# Side-chain choices in a nanobody against a Roseburia anti-sigma factor antagonist

This site on the Roseburia anti-sigma factor antagonist poses a mixed chemical problem. A binder must cover a helix whose hydrophobic side chains lie among charged and polar ones, while satisfying backbone hydrogen bonds along a neighbouring strand.

Target sequence: MEAAYRKEADCMIVPMPREVDHHVAGNMSREIDLLAESWHVHRIVFDFAGTDFMDSSGIGILIGRKKTMDMHAGKVTAVNLGERVYKIFEKSGLFQIISLEEEEK

Starting nanobody (VHH): EVQLVESGGGLVQPGGSLRLSCAASGFAISGDTISWVRQAPGKGLEWIGRIDTSGSIDYNPSLKSLVTISRDNSKNTLYLQMNSLRAEDTATYYCARLVELKGPGYIEVTVYWGQGTTVTVSS

Computed backbone of the complex, before any changes:
């Protein structure tokens, strides 16, 4: 099932799938890059509401898009982390580079 | 069945020109925004340009002087003309169909990709 991305003003919302792994990572990365450039977005929000699991490929999606957005003075945030994904963020160090949306936006 | 099929890739010498095709089936090529993108081996995606449903074309400013997008609705085909090719233009070239649905205060987009056509620029 193809993910539907959302654009609100200069913000792109990326609904993450139930399992974020190597089966989806390559396709998602190129779709996000296409849309972020086409829409000239200033912020990418990764929405984990439907996500149960994420592996190193999934972590790579987030890191790669953070690098890209940093080059354009943009922002990357995450929302709706479930318990398991939250632990993955903690153990991988992702909170050092990606902030949660709920406190500010 | 809905498909986008890219063709026209191959080996070309530096300084050469190449025209890529993106043939649509199962939908009218003019009915959605279609983008050309490329990805060099081991590199990120680079957006080349797009044509929207009104026929308005927008290009990546870095590539604008080197490429031309055109559409032939009677053949249901989009084209990418590339000139003065260099080694750094070596990549897989894709067309991508952007299907937009409007919601309250937002736009939802689903992306449909072709399989890609490979261009190699080498002596």
């Amino acid at each position: 099932m193809e993910a539907a991305y959302r654009k609100e003003a200069d913000c792109m919302i990326v609904p993450m799938p139930r399992e974020v792994d190597h089966h989806v990572a390559g396709n998602m990365s190129r779709e996000i890059d296409l849309l972020a450039e086409s829409w000239h977005v200033h912020r990418i929000v990764f929405d984990f509401a439907g996500t149960d699991f994420m592996d190193s490929s999934g972590i790579g999606i987030l890191i790669g898009r953070k690098k890209t957005m940093d080059m354009h003075a943009g922002k990357v945030t995450a929302v709706n982390l479930g318990e398991r994904v939250y632990k993955i963020f903690e153990k991988s160090g992702l909170f050092q580079i990606i902030s949660l949306e709920e406190e500010e936006k | 069945e809905v498909q986008l099929v890219e063709s026209g890739g191959g080996l070309v010498q530096p300084g050469g020109s190449l025209r890529l095709s993106c043939a649509a089936s199962g939908f009218a090529i003019s009915g959605d925004t279609i983008s050309w993108v490329r990805q060099a081996p081991g590199k990120g995606l680079e957006w080349i340009g797009r044509i929207d449903t009104s026929g308005s074309i927008d290009y990546n400013p870095s590539l604008k002087s080197l490429v031309t997008i055109s559409r032939d609705n009677s053949k249901n085909t989009l084209y990418l003309q590339m000139n003065s090719l260099r080694a750094e233009d070596t990549a897989t070239y894709y067309c991508a169909r952007l299907v937009e649905l409007k919601g309250p205060g937002y736009i939802e987009v689903t992306v449909y990709w072709g399989q890609g056509t490979t261009v190699t620029v080498s002596s």

All structures and outcomes here are computed rather than measured, and real binding may differ. Numbering is sequential along each chain, and residues belong to the nanobody unless marked as the target's.

Initially, the CDR3 loop pairs with the backbone of target Y5 and K7, while framework residues L45, W47 and W113 lie against the helix.

## 1. R50->K/V109->I

R50 in CDR2 hydrogen-bonds to the backbone of target S38, while V109 in CDR3 pairs with target Y5 and touches target W39. With both swapped, predicted binding is essentially unchanged, and the starting design remains the current lead.

Those contacts persist, I109 reaches target R6, and D58 gains a hydrogen bond to target H40. Added contacts alone evidently do not ensure a gain.

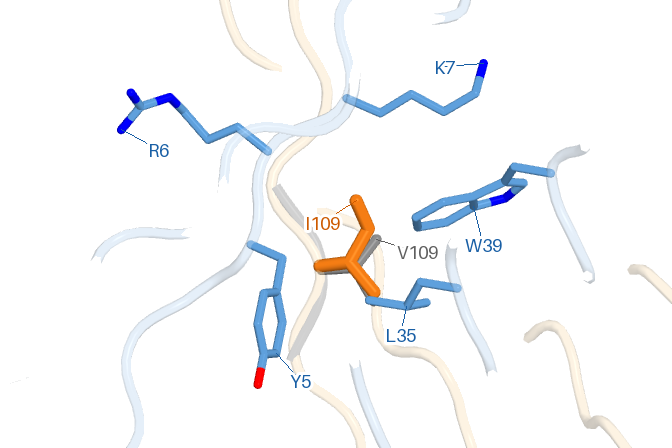
V109->I with target Y5, R6, K7, L35 and W39, showing the old side chain in gray, the new in orange and the target's residues in blue. Here and below, any dashes link polar atoms that lie close in one sampled model; some don't hold up in repeat predictions, and the text doesn't count them.

## 2. Y106->G

Y106 in CDR3 rests against target R6 and E8. The modelled interaction gets weaker with glycine here.

G106 only grazes target K7. Losing the ring probably uncovers the strand and may also loosen the loop.

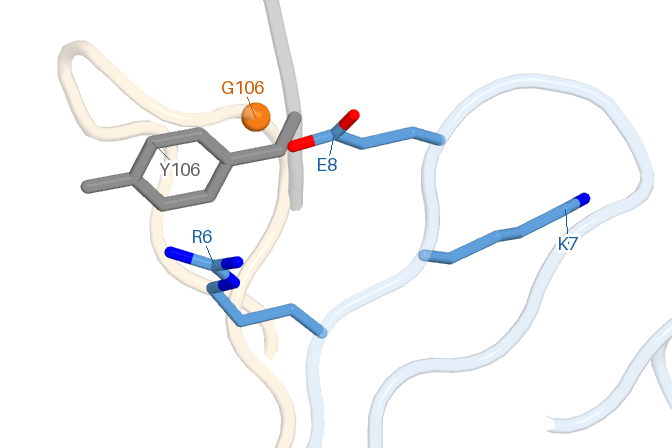
Y106->G beside target R6, K7 and E8.

## 3. R50->K

This design swaps only R50, which bonds to the backbone of target S38. Predicted binding is improved, making this the current lead.

K50 keeps the bond, D58 bonds to target H40, and E108 meets target A4. The slimmer lysine may let CDR2 settle more favorably. Comparison with design 1 suggests that I109 cancels this benefit.

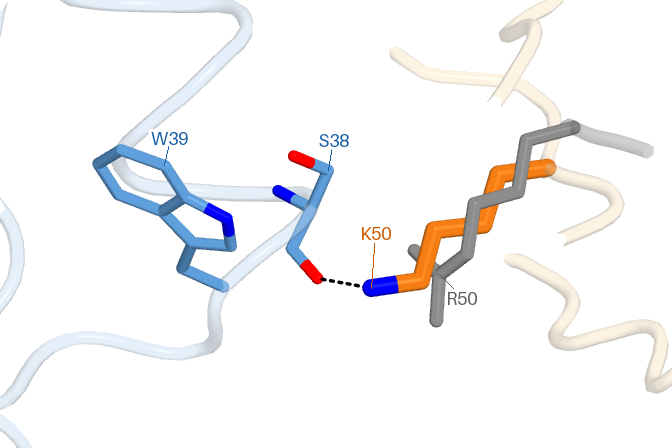
R50->K with target S38 and W39.

## 4. Y106->G/T110->R

In CDR3, Y106 contacts target R6 and E8, and T110 contacts target E2. The predicted effect of swapping both is negative.

G106 has no stable partner, and R110 lies against target A4. Given design 2, the missing ring could account for the decline.

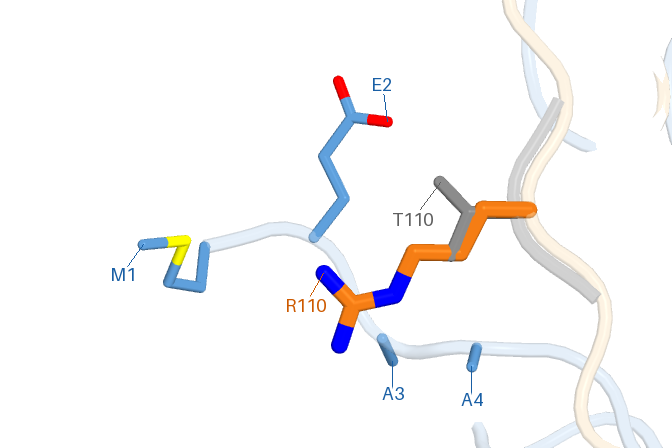
T110->R near target M1, E2, A3 and A4.

## 5. S35->Y/I107->L

S35 in CDR1 lightly brushes target L34 and S38, and I107 in CDR3 pairs with the backbone of target K7. Together, the swaps reduce predicted binding.

L107 keeps the pairing, and Y35 contacts both helix residues, hydrogen-bonding to target S38. However, K50 and D58 lose their bonds to the target. The bulky ring may displace CDR2, although neither swap is tested alone.

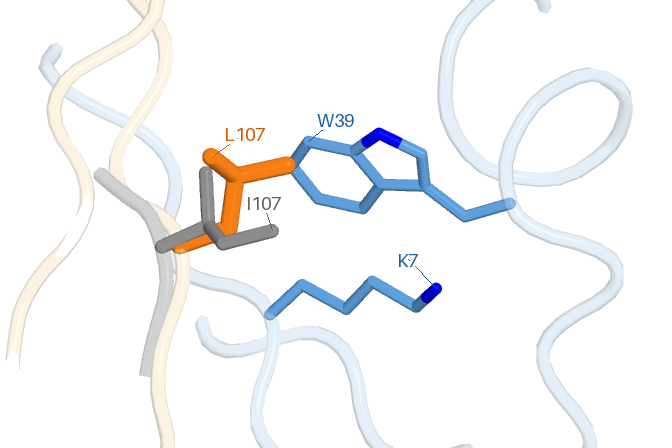
I107->L beside target K7 and W39.

## 6. K50->Y

K50 donates a hydrogen bond to the backbone of target S38. With tyrosine, the modelled interaction gets much weaker.

Y50 scarcely reaches that residue, and the bond is gone. A rigid ring probably cannot place a donor where flexible lysine or arginine can.

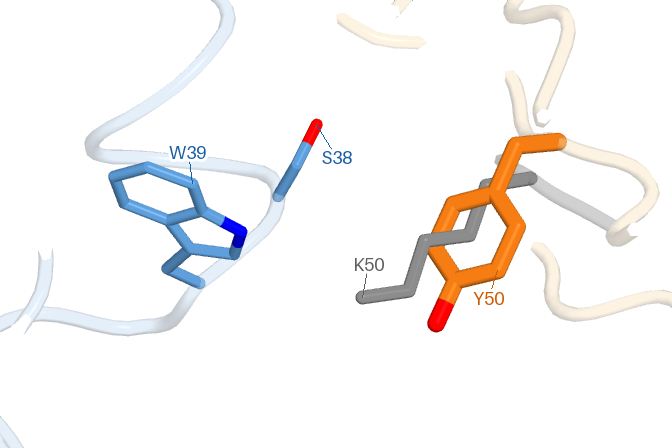
K50->Y with target S38 and W39.

## 7. K50->R/D58->Y

In CDR2, K50 bonds to the backbone of target S38, and D58 to target H40. Predicted binding is reduced in this design.

R50 preserves the first bond, but Y58 finds no lasting contact. Arginine already trails lysine in design 3, so the separate cost of losing D58 is uncertain.

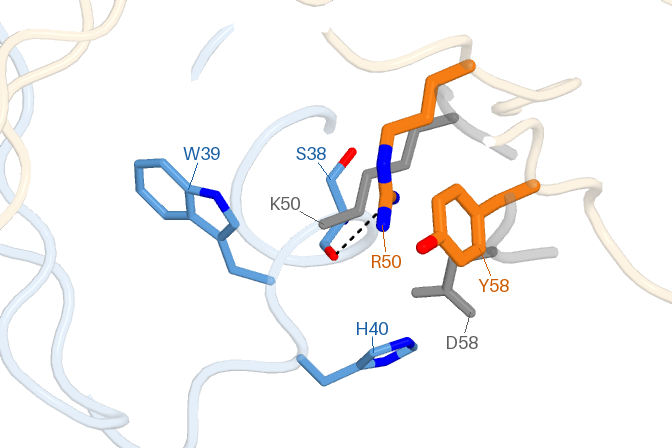
K50->R/D58->Y with target S38, W39 and H40.

## 8. V109->A/T110->R

V109 pairs with target Y5 and touches target W39, while T110 meets target E2. The modelled interaction gets stronger, and both swaps join K50 in the current lead.

A109 retains valine's contacts, and R110 rests on target A4. Elsewhere, E100 gains a hydrogen bond to target W39, and V111 reaches target L34. A smaller residue at 109 may let CDR3 sit closer, but this design does not separate the swaps.

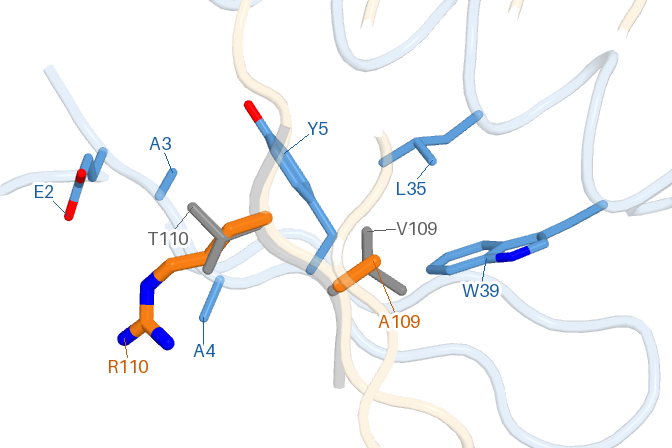
V109->A/T110->R among target E2, A4, Y5, L35 and W39.

## 9. I107->E/A109->V

I107 and A109 pair with the backbone of target K7 and Y5, respectively, and A109 also touches target W39. The predicted effect is strongly negative.

Both pairings survive, but E100 loses its bond to target W39. That bond appears with alanine in design 8, so valine may be disturbing it. Glutamate could carry its own cost.

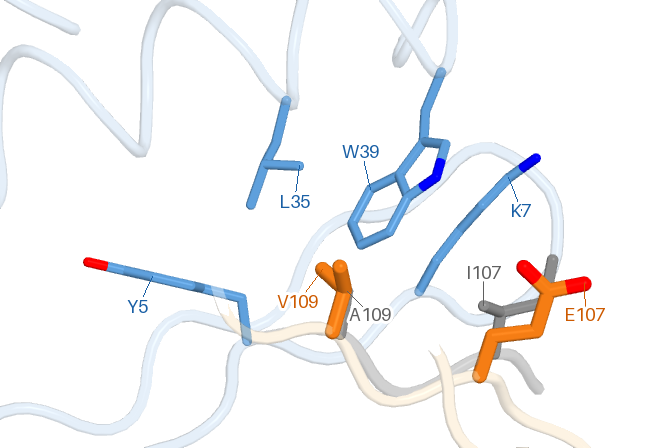
I107->E/A109->V with target Y5, K7, L35 and W39.

## 10. D58->S/A109->L

D58 bonds to target H40, and A109 contacts target Y5 and W39. Swapping both greatly reduces predicted binding.

S58 makes no persistent contact. L109 keeps its pairing and touches target Y5, K7, L35 and W39, yet L45 and V111 lose contact with target L34. Leucine may wedge the nanobody away from the helix, though the lost D58 bond could also contribute.

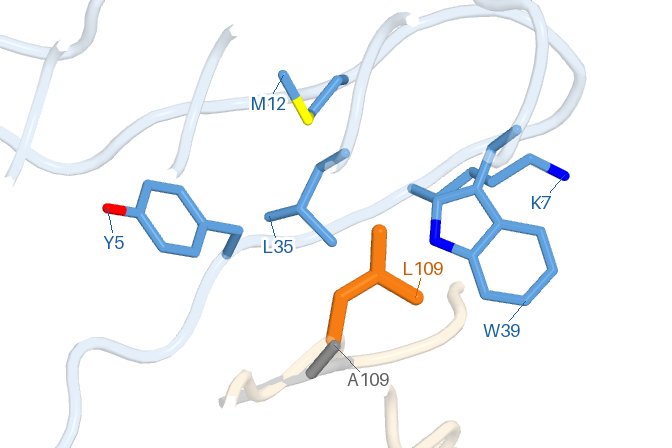
A109->L among target Y5, K7, M12, L35 and W39.

## 11. Y106->G

Y106 still covers target R6 and E8 in the current lead, which carries K50, A109 and R110. Glycine makes the modelled interaction weaker.

Only a glancing contact with target K7 remains. The ring appears to matter regardless of the gains elsewhere.

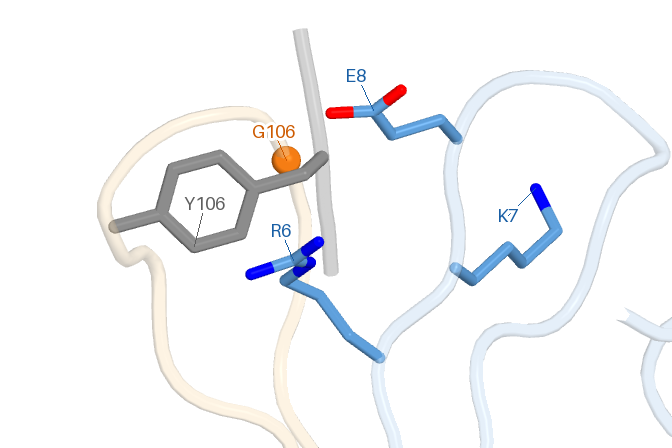
Y106->G alongside target R6, K7 and E8.

## 12. S35->M

S35 lies just within reach of target L34 and S38. The predicted effect of methionine is negative.

M35 sits against both, while L45 loses contact with target D33. A long, nonpolar side chain may shift the framework on the helix while offering the target's serine no good polar partner.

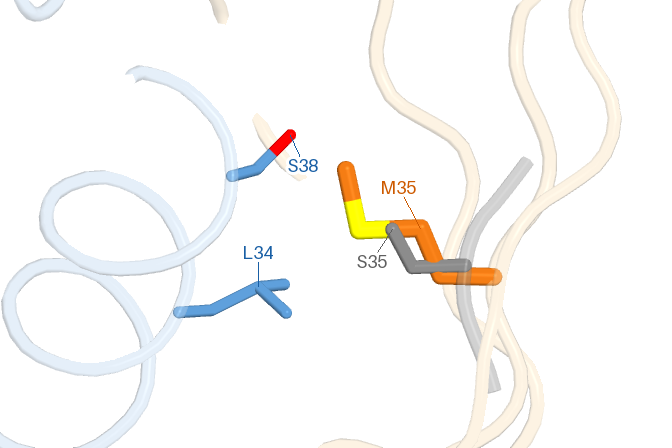
S35->M beside target L34 and S38.

## 13. L98->F/E108->G

In CDR3, L98 contacts target L34 and L35, and E108 contacts target A4. Predicted binding is sharply reduced.

F98 additionally reaches target S38, but G108 only skims the target, and L45 and V111 lose contacts on the helix. Crowding by the ring and extra flexibility from glycine are both plausible causes.

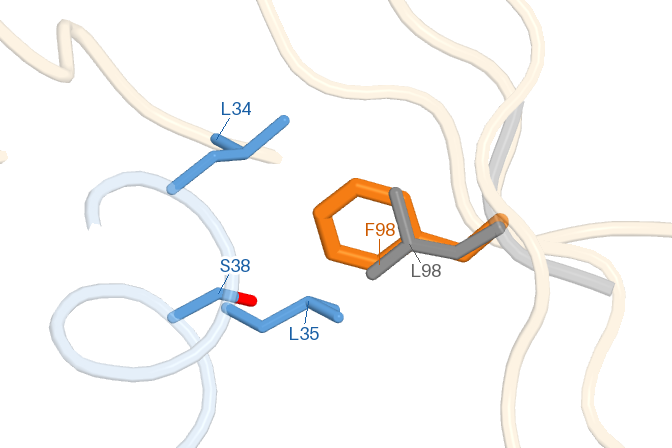
L98->F with target L34, L35 and S38.

## 14. I107->E

I107 pairs with target K7 through its backbone. With this single swap, the modelled interaction gets weaker.

E107 keeps the pairing, so the contacts do not explain the loss. The decline is smaller than in design 9, which implies that valine at 109 adds a penalty there.

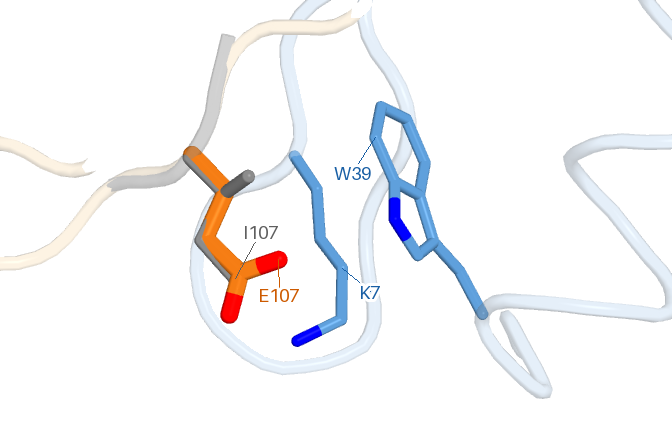
I107->E near target K7 and W39.

## 15. S35->N

S35 makes only marginal contact with target L34 and S38. Asparagine improves predicted binding and is carried into the current lead.

N35 rests on target L34 and hydrogen-bonds to target S38. Its amide seems long enough to bridge the gap, yet compact enough to avoid the losses seen in the methionine and tyrosine designs.

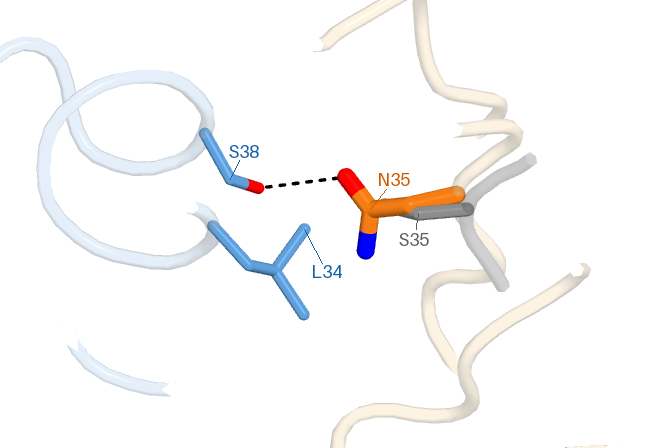
S35->N with target L34 and S38.

## 16. I107->T

I107 contributes a backbone hydrogen bond to target K7. Predicted binding is about the same with threonine, so the current lead keeps isoleucine.

The bond persists, although E108 loses contact with target A4. Threonine shares isoleucine's β-branching, which suits strands and may explain why it is tolerated better than glutamate.

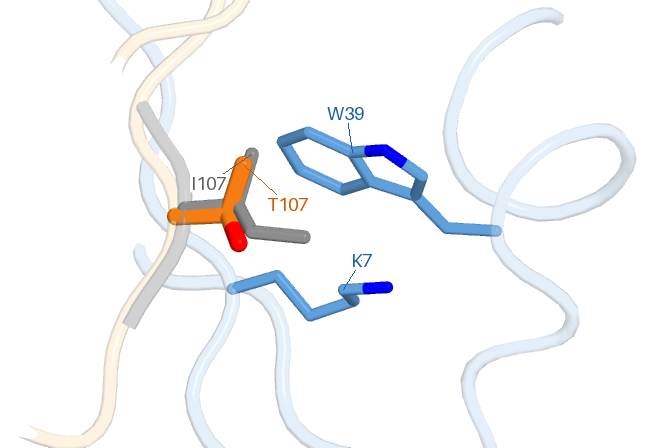
I107->T beside target K7 and W39.

## What the target wants from a binder

Design 15 is the best overall. It carries S35->N/R50->K/V109->A/T110->R, its predicted binding is greatly improved over the start, and its interface is modelled with confidence.

Final sequence: EVQLVESGGGLVQPGGSLRLSCAASGFAISGDTINWVRQAPGKGLEWIGKIDTSGSIDYNPSLKSLVTISRDNSKNTLYLQMNSLRAEDTATYYCARLVELKGPGYIEARVYWGQGTTVTVSS

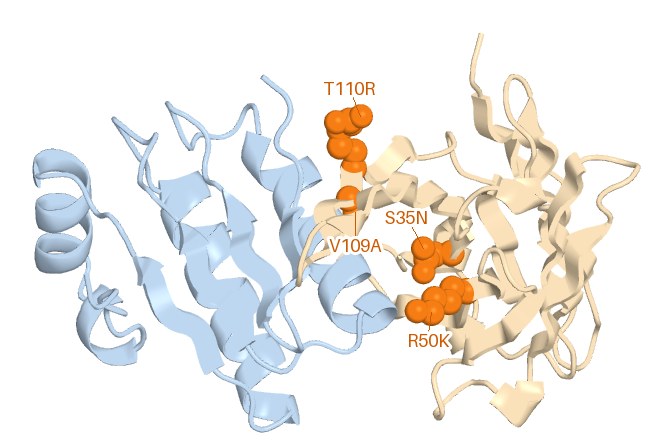
The final complex, with the target in pale blue, the binder in pale orange and side chains that differ from the start as orange spheres.

Along the strand, the predictions favor backbone pairing through binder positions 107 and 109, with the Y106 ring covering target R6 and E8. Position 107 does best with an uncharged, β-branched residue, and 109 with a small alanine beside target W39. R110 accompanies a gain, but its own contribution is unresolved.

Around the end of the helix, they favor well-placed polar groups: N35 and K50 for target S38, D58 for target H40, and E100 for target W39. Hydrophobic L45, W47, L98, V111 and W113 cover the helix face, though none is varied alone.

The predictions disfavor glycine at 106, glutamate at 107, tyrosine at 50, and bulky residues at 35 or 109. Larger side chains often gain local contacts while others disappear elsewhere, so the favored swaps are those that leave the rest of the modelled interface intact.